Shaping a nanobody against an AraC/XylS-type domain

Our target is an HTH araC/xylS-type domain-containing protein from an unclassified Luteitalea, and the sequence may be just one domain of it. The site is mostly helical, with adjoining loops, and mixes charged side chains with hydrophobic ones.

Here is the target: MEAAVRQAATFVEANAEQPMSVDDIASACGLHVRTLYRNFNSEFRLSPKRYLRRCRLDRIRADLLVARPGLTVTTVAIRHGVTHLGRFAREYAAAFGEPPSATLRRAREAIGAPGAALAPTLPSGQ

And here is the starting nanobody: QVQLVESGGGLVQAGGSLRLSCAASGSISDNSVMGWYRQAPGKQRELVAAIGYYGRPAYADSVKGRFTLSRDNAKNTVYLQMNSLKPEDTAVYYCNVFSPGIYWGQGTQVTVSS

Predicted starting complex, target first:
């Protein structure tokens, strides 16, 4: 059970940028769709479709954090197949507690200007 | 509230490999992104790789195909496998957690000799 669910999760993670149905996921791990739903909810507290959507959002967020010069939220979103930017922005904010533009701004601050952010900030809470 | 402990840096010949580890102590939400930045002397800090709680990692173009980032959510630990190392990979590597805050490790030196 856990091995098959982990295999399914790995398949989803590896293929999140591609079109994928719940049937595709079930086939990849040798499970019936109903069993896949039950096991995903038990293991991750997410449906397979919500897990896929979250993997896509996580990938977009990771790309925003790379913060390549000239990168915009729109260019990253289009690269990952987003067709409805308003819906995307709401889904992103619900998942991460901030809009994607805020992630990009914070990523650029983390890269920092020379001299101002060279030393690591220790997370000691002091 | 998050403390990061890095290990695995060192001196290595060009073409060699190193594996960096970063363990986070304290609470990390599933909204977090963990990853690695690096900074060479006199250079701007740059992201090397980052990975969310779910999904696949993202990489800087300069390391894509040579470095692999993975995350063990049960241990709140990320691993950076660095293969085919080049002298230009020489830098201090910093673990980072991007959560409701930005947390940094102390840095670990990676030196690649020719």
């Amino acid at each position: 059970m856990e091995a098959a669910v982990r295999q399914a999760a790995t398949f989803v993670e590896a293929n999140a940028e591609q079109p994928m149905s719940v049937d595709d996921i079930a086939s990849a791990c040798g499970l019936h769709v109903r069993t896949l739903y039950r096991n995903f909810n038990s293991e991750f507290r997410l449906s397979p479709k919500r897990y896929l959507r979250r993997c896509r959002l996580d990938r977009i967020r990771a790309d925003l954090l790379v913060a390549r010069p000239g990168l915009t939220v729109t260019t990253v979103a289009i690269r990952h197949g987003v067709t409805h930017l308003g819906r995307f922005a709401r889904e992103y904010a619900a998942a991460f507690g901030e809009p994607p533009s805020a992630t990009l701004r914070r990523a650029r601050e983390a890269i920092g200007a020379p001299g101002a952010a060279l030393a690591p900030t220790l997370p000691s809470g002091q | 509230q998050v403390q990061l402990v890095e290990s695995g840096g060192g001196l290595v010949q060009a073409g060699g490999s190193l594996r960096l580890s970063c363990a986070a102590s304290g609470s990390i939400s599933d909204n977090s992104v963990m990853g690695w930045y690096r900074q060479a002397p006199g250079k701007q800090r740059e992201l090397v790789a980052a990975i969310g709680y779910y999904g696949r990692p993202a990489y800087a173009d300069s390391v894509k195909g040579r470095f692999t980032l993975s995350r063990d959510n049960a241990k709140n630990t990320v691993y950076l496998q660095m293969n085919s190392l080049k002298p230009e990979d020489t830098a201090v590597y910093y673990c980072n957690v991007f959560s409701p805050g930005i947390y940094w490790g102390q840095g670990t030196q990676v030196t690649v000799s020719s």

Numbering runs sequentially along each chain, without an antibody scheme. Nothing here is measured: every structure and outcome comes from a prediction model. Each candidate is compared with the template, the best design so far. Edited residues always belong to the binder.

We begin with Pro57 to Tyr in CDR2 and Gly101 to Tyr in CDR3. The starting design has no reliable pose, so neither old residue has known partners. Here is the call for the pair: predicted binding is down. The candidate has no reliable pose either, and we cannot separate the edits.

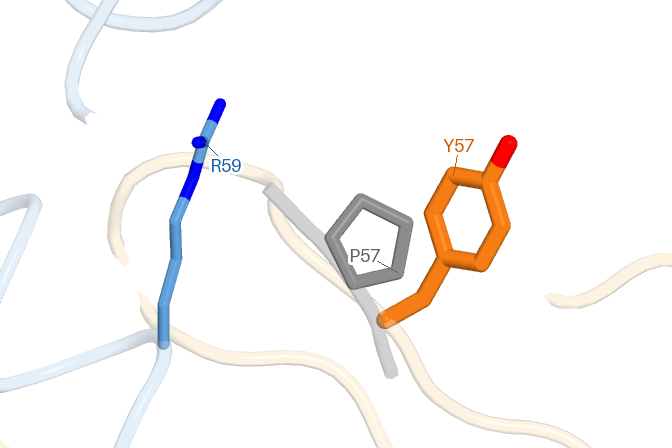
Pro57 to Tyr near target Arg59, with the old side chain gray, the new one orange and target residues blue. These views use one predicted model apiece and draw its polar contacts as dashes; a bond that most other predictions lack is treated as absent in the text.

Next is Gly52 to Asn in CDR2, again with no contacts to go on. According to the prediction, this makes the binder worse at holding the target. The pose stays uncertain. Glycine allows unusual backbone angles, which this loop may need.

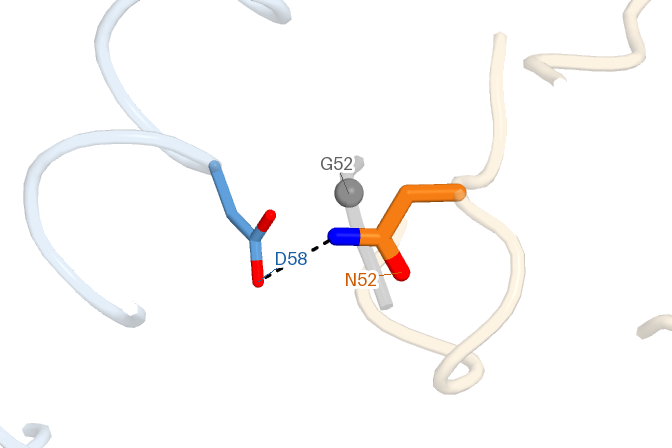
Gly52 to Asn near target Asp58.

Now take Pro57 to Arg, swapping a rigid ring of unknown contacts for a long, positive side chain. Computed against the template, the outcome is negative for binding. No dependable pose emerges to tell us why.

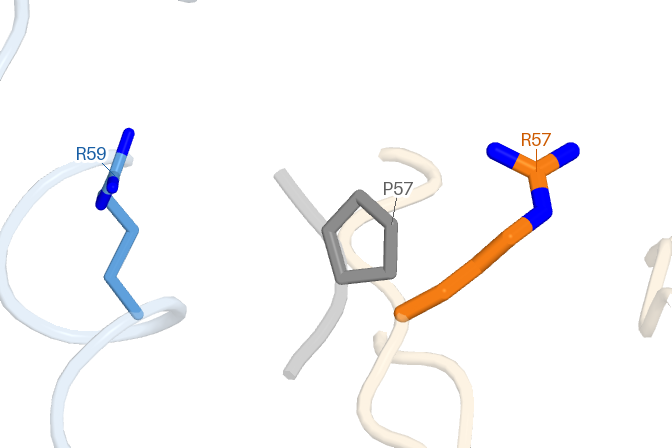
Pro57 to Arg near target Arg59.

Still without a pose, we combine Tyr54 to Val and Ala58 to Pro in CDR2. The computed call is that binding is down. The complex remains unresolved; either losing the aromatic ring or constraining the backbone could be responsible.

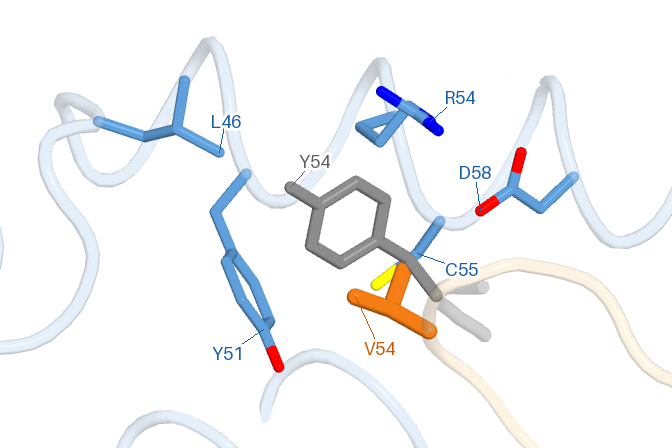
Tyr54 to Val among target Leu46, Tyr51, Arg54, Cys55 and Asp58.

Pro57 to Val puts a small branched side chain in place of the proline, whose partners are still unknown. The prediction has this binder holding the target less well, again without a clear pose. Proline's restraint on the loop may be what matters.

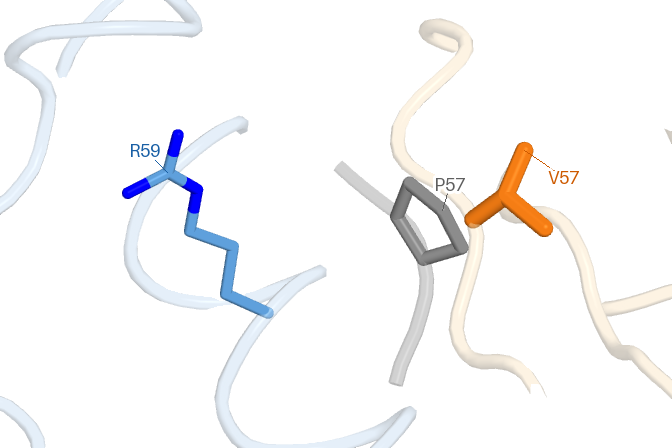
Pro57 to Val near target Arg59.

Moving to CDR3, we try Ile102 to Ser, replacing a hydrophobic residue with no established partners. Against the template, the computed outcome is strongly positive, and this becomes the template. We now have a credible pose, yet Ser102 makes no consistent contact with the target. The effect is probably indirect, perhaps through how the loop settles.

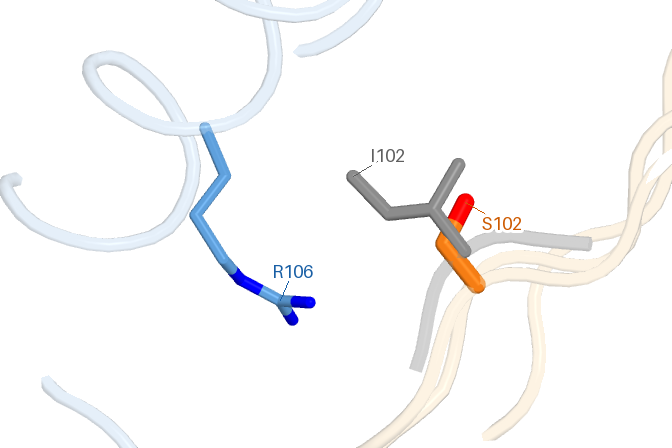
Ile102 to Ser near target Arg106.

Ala50 to Phe and Gly55 to Ile both add bulk to CDR2. Ala50 grazes target Ala62 and Leu65, while Gly55 grazes target Glu13 and Cys55. Here is the call: predicted binding is sharply down. The pose becomes unreliable, suggesting that at least one position lacks room.

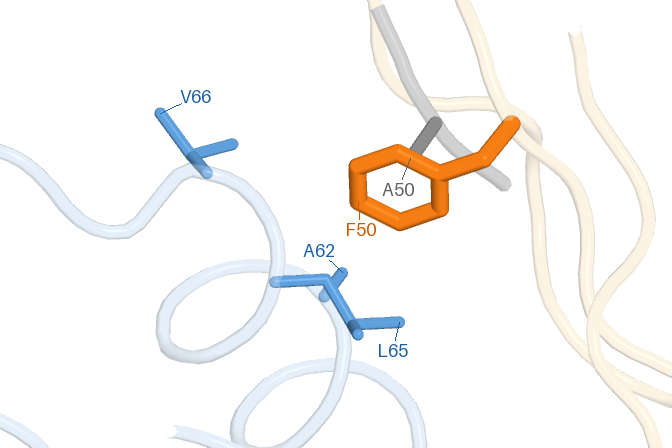
Ala50 to Phe near target Ala62, Leu65 and Val66.

Then comes Pro100 to Asp in CDR3, where the proline just brushes target Arg106. According to the prediction, the binder holds the target better, and we carry the edit forward. Asp100 also only brushes Arg106, so contacts don't explain the gain. A negative charge near arginine may help, as may a freer backbone.

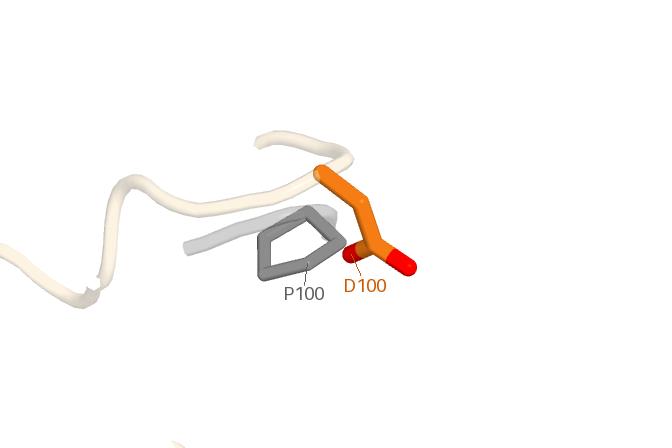
Pro100 to Asp, with no target residue close enough to draw.

We pair Asp30 to Glu in CDR1 with Gly55 to Asn. Asp30 makes a salt bridge and a backbone hydrogen bond with target Arg54, and Gly55 lies lightly against target Glu13 and Cys55. The computed outcome is strongly negative for binding, and the pose is lost. Both candidates replacing Gly55 share this fate, which casts suspicion on that position, though neither isolates it.

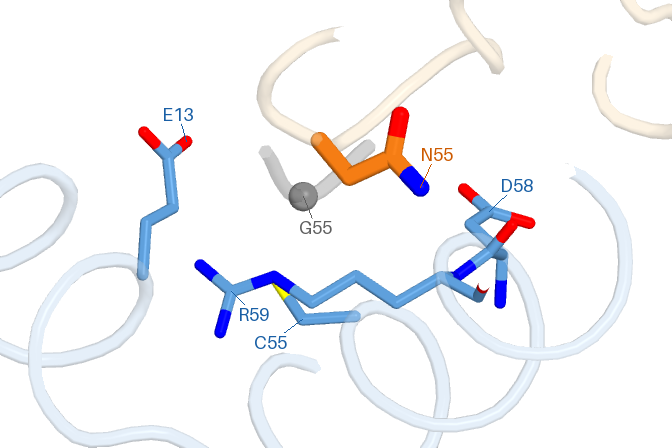
Gly55 to Asn near target Glu13, Cys55, Asp58 and Arg59.

Phe98 to Tyr adds a hydroxyl to a CDR3 ring resting against target Arg61, Leu65, Thr103 and Arg106. The call from the model is that binding is down. Tyr98 hydrogen-bonds to target Glu98 and Arg106 but loses Thr103. Binder Asp61 gains contact with target Arg68, while binder Ser99 loses its backbone bond to Arg106 and binder Trp104 leaves target Ala110. The new bonds apparently fail to repay that rearrangement.

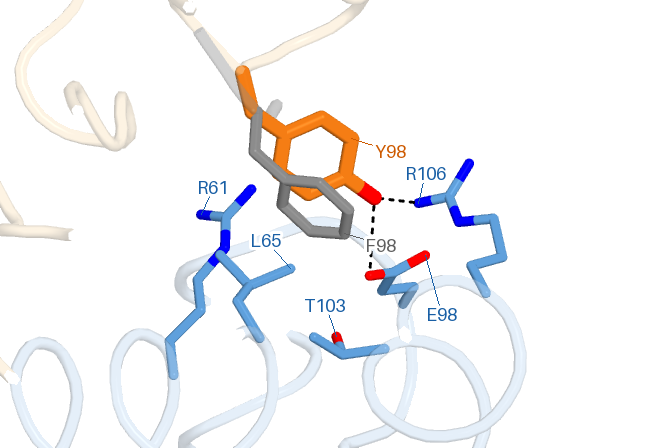
Phe98 to Tyr among target Arg61, Leu65, Glu98, Thr103 and Arg106.

Consider Tyr59 to Gly in CDR2 with Gly101 to Arg. Tyr59 has a backbone hydrogen bond to target Arg68, and Gly101 skims target Arg106. The prediction makes the binder no better or worse at holding the target, so the template stays. Gly59 only grazes target Val66 and Arg68, and Arg101 still skims Arg106. Unless the edits offset each other, that bond seems dispensable.

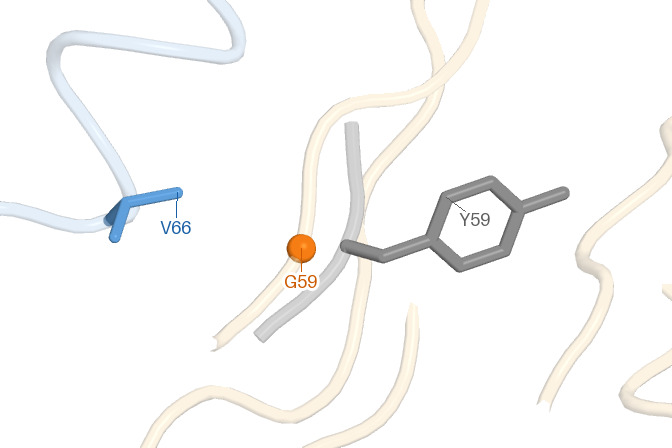
Tyr59 to Gly near target Val66.

We return to CDR2 for Pro57 to Thr; in this template, the proline lightly touches target Arg59. Computed against it, the outcome is strongly negative, and the pose no longer holds. With chemically varied replacements all faring worse, proline probably contributes loop shape more than contact.

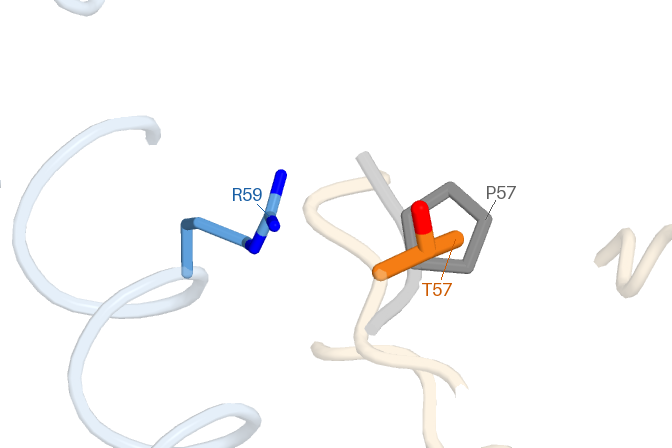
Pro57 to Thr near target Arg59, with the variant laid onto the earlier design's pose.

In CDR1, we try Asn31 to Arg with Val33 to Ala. Asn31 lies against target Phe96 and makes a backbone hydrogen bond to target Arg61; Val33 presses on target Arg61 and Leu65. Here is the call: predicted binding is up, and both edits enter the template.

Arg31 keeps those contacts, adds packing against target Ala95, and hydrogen-bonds to the backbone of target Ala94 and Ala95. Arginine suits such a helix end, where carbonyls are often free. Ala33 touches its neighbours only faintly. Binder Ser32 gains a backbone bond to Arg61 and binder Ala50 settles against Leu65, while binder Tyr54 and Phe98 lose packing on target Asp58 and Arg61, respectively. Longer reach and less crowding may both contribute.

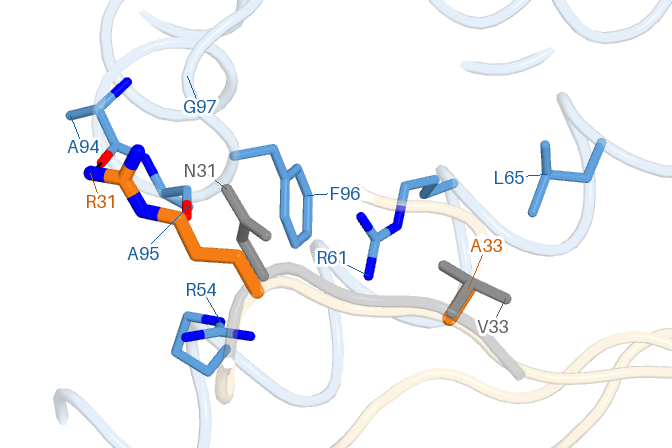
Asn31 to Arg and Val33 to Ala near target Arg61, Leu65, Ala94, Ala95 and Phe96.

On this template we revisit Phe98 to Tyr, with the ring now against target Leu65, Thr103 and Arg106. According to the prediction, the hold on the target is about unchanged, and Phe stays. Tyr98 keeps that packing and again bonds to target Glu98 and Arg106. In neither setting does the hydroxyl pay, perhaps because its bonds merely replace bonds to water.

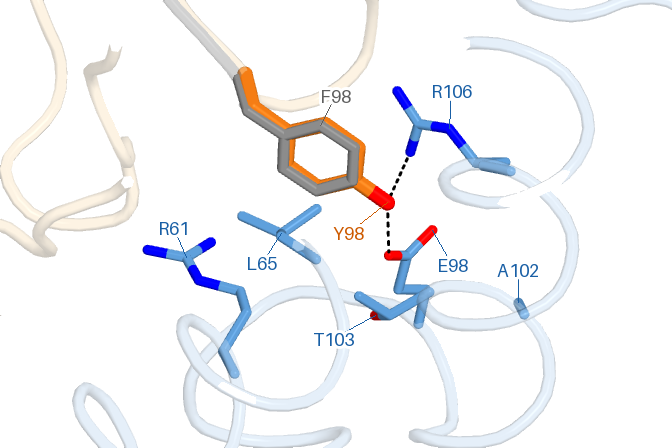
Phe98 to Tyr among target Leu65, Glu98, Thr103 and Arg106.

Arg56 to Lys in CDR2 comes with Tyr103 to His in CDR3. Arg56 leans on target Glu13, and Tyr103 grazes target Thr121. The computed outcome is flat for binding, so neither is kept. Lys56 retains Glu13 and adds packing and a hydrogen bond to the backbone at target Ala14; His103 has no lasting contact. These conservative swaps seem tolerated together.

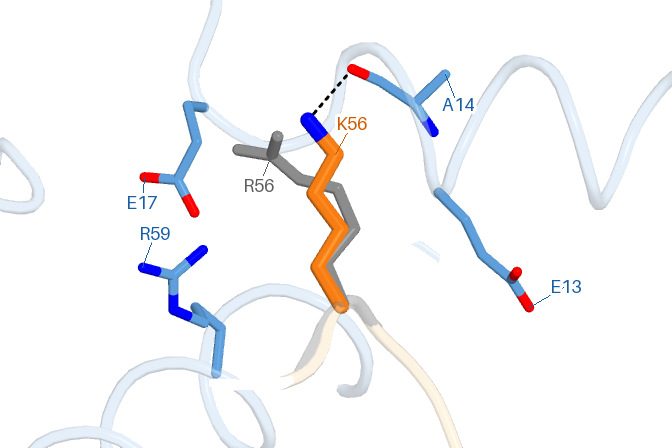
Arg56 to Lys near target Glu13, Ala14, Glu17 and Arg59.

Now take Arg31 to Ser with Ala33 to Asp. Arg31 engages target Arg61, Ala94, Ala95 and Phe96, while Ala33 brushes target Arg61 and Leu65. The computed call is that binding is down. Ser31 keeps only Phe96, and binder Ser32 loses its bond to Arg61. Asp33 packs against Arg61 and Leu65 and forms a salt bridge with Arg61. Binder Asp30 regains its salt bridge to target Arg54, and binder Tyr54 and Phe98 recover their lost packing. These gains apparently cannot offset the missing hydrogen bonds, or the cost of a charge beside leucine.

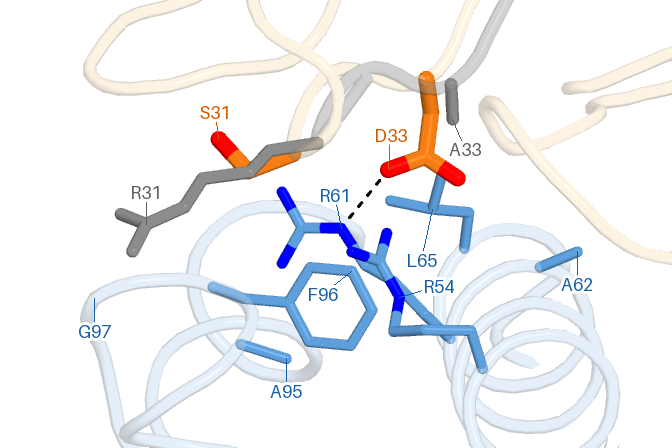
Arg31 to Ser and Ala33 to Asp near target Arg61, Leu65, Ala95 and Phe96.

Tyr54 to Phe removes the hydroxyl from a ring nestled among target Leu46, Tyr51, Arg54 and Cys55, with a backbone hydrogen bond to target Asp58. The prediction leaves the binder no better or worse, and Tyr stays. Phe54 keeps all these contacts, so the ring and backbone probably do the work.

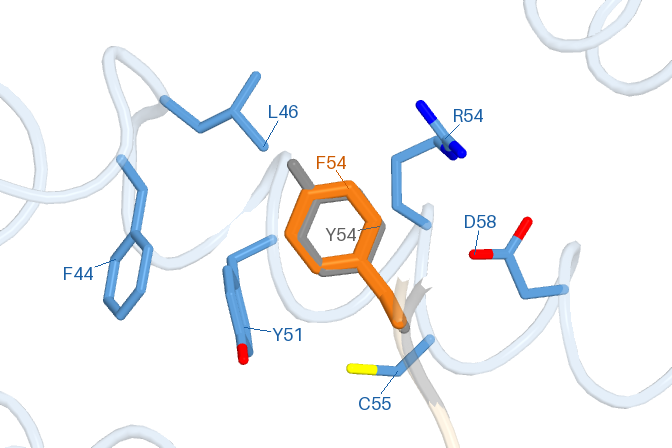
Tyr54 to Phe among target Leu46, Tyr51, Arg54, Cys55 and Asp58.

We try Gly101 to Arg alone, where the glycine skims target Arg106. Computed against the template, the outcome is flat, and the edit is dropped. Arg101 hardly touches Arg106, though binder Phe98 regains target Arg61. The position seems to lie at the interface's edge.

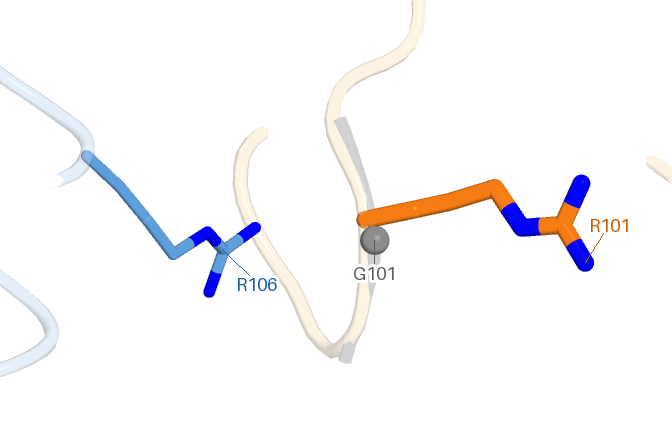
Gly101 to Arg near target Arg106.

The best design overall carries Asn31 to Arg, Val33 to Ala, Pro100 to Asp and Ile102 to Ser. It has a confidently modelled interface and is predicted to bind far better than the start.

Its sequence is: QVQLVESGGGLVQAGGSLRLSCAASGSISDRSAMGWYRQAPGKQRELVAAIGYYGRPAYADSVKGRFTLSRDNAKNTVYLQMNSLKPEDTAVYYCNVFSDGSYWGQGTQVTVSS

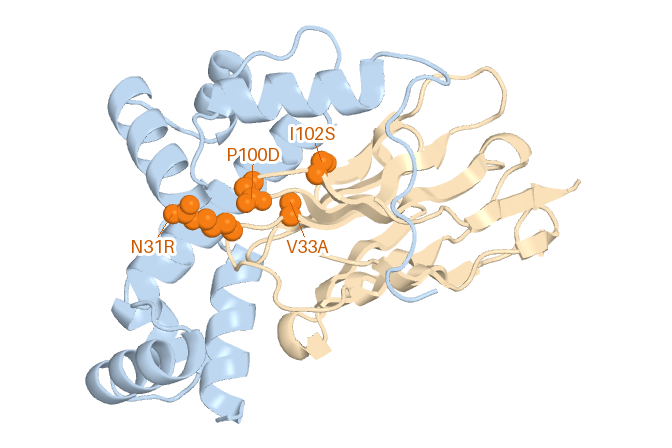
The final complex, with the target pale blue, the binder pale orange and side chains that differ from the start as orange spheres.

So what does this target want? The predictions favor aromatic rings at binder positions 54 and 98, against the target's Leu46 and Tyr51 patch and its Leu65, Thr103 and Arg106 patch, with no benefit from hydroxyls. They favor Arg31 reaching the backbone of target Ala94 and Ala95, paired with a small Ala33, and they favor Asp100 and Ser102 despite little direct contact.

Backbone hydrogen bonds tie CDR1 to target Arg54 and Arg61, CDR2 to target Asp58, and CDR3 to target Arg106. The framework contributes too, though untested by edits: binder Tyr37, Gln44, Arg45 and Trp104 meet the target from Ala110 to Gly112, binder Leu47 covers target Leu65 and Val66, and binder Asp61 pairs with target Arg68.

The predictions argue against replacing binder Pro57 or Gly52 and, less certainly because the edits came in pairs, against enlarging Ala50 or Gly55. They favor preserving loop shape and existing packing over simply adding polar contacts.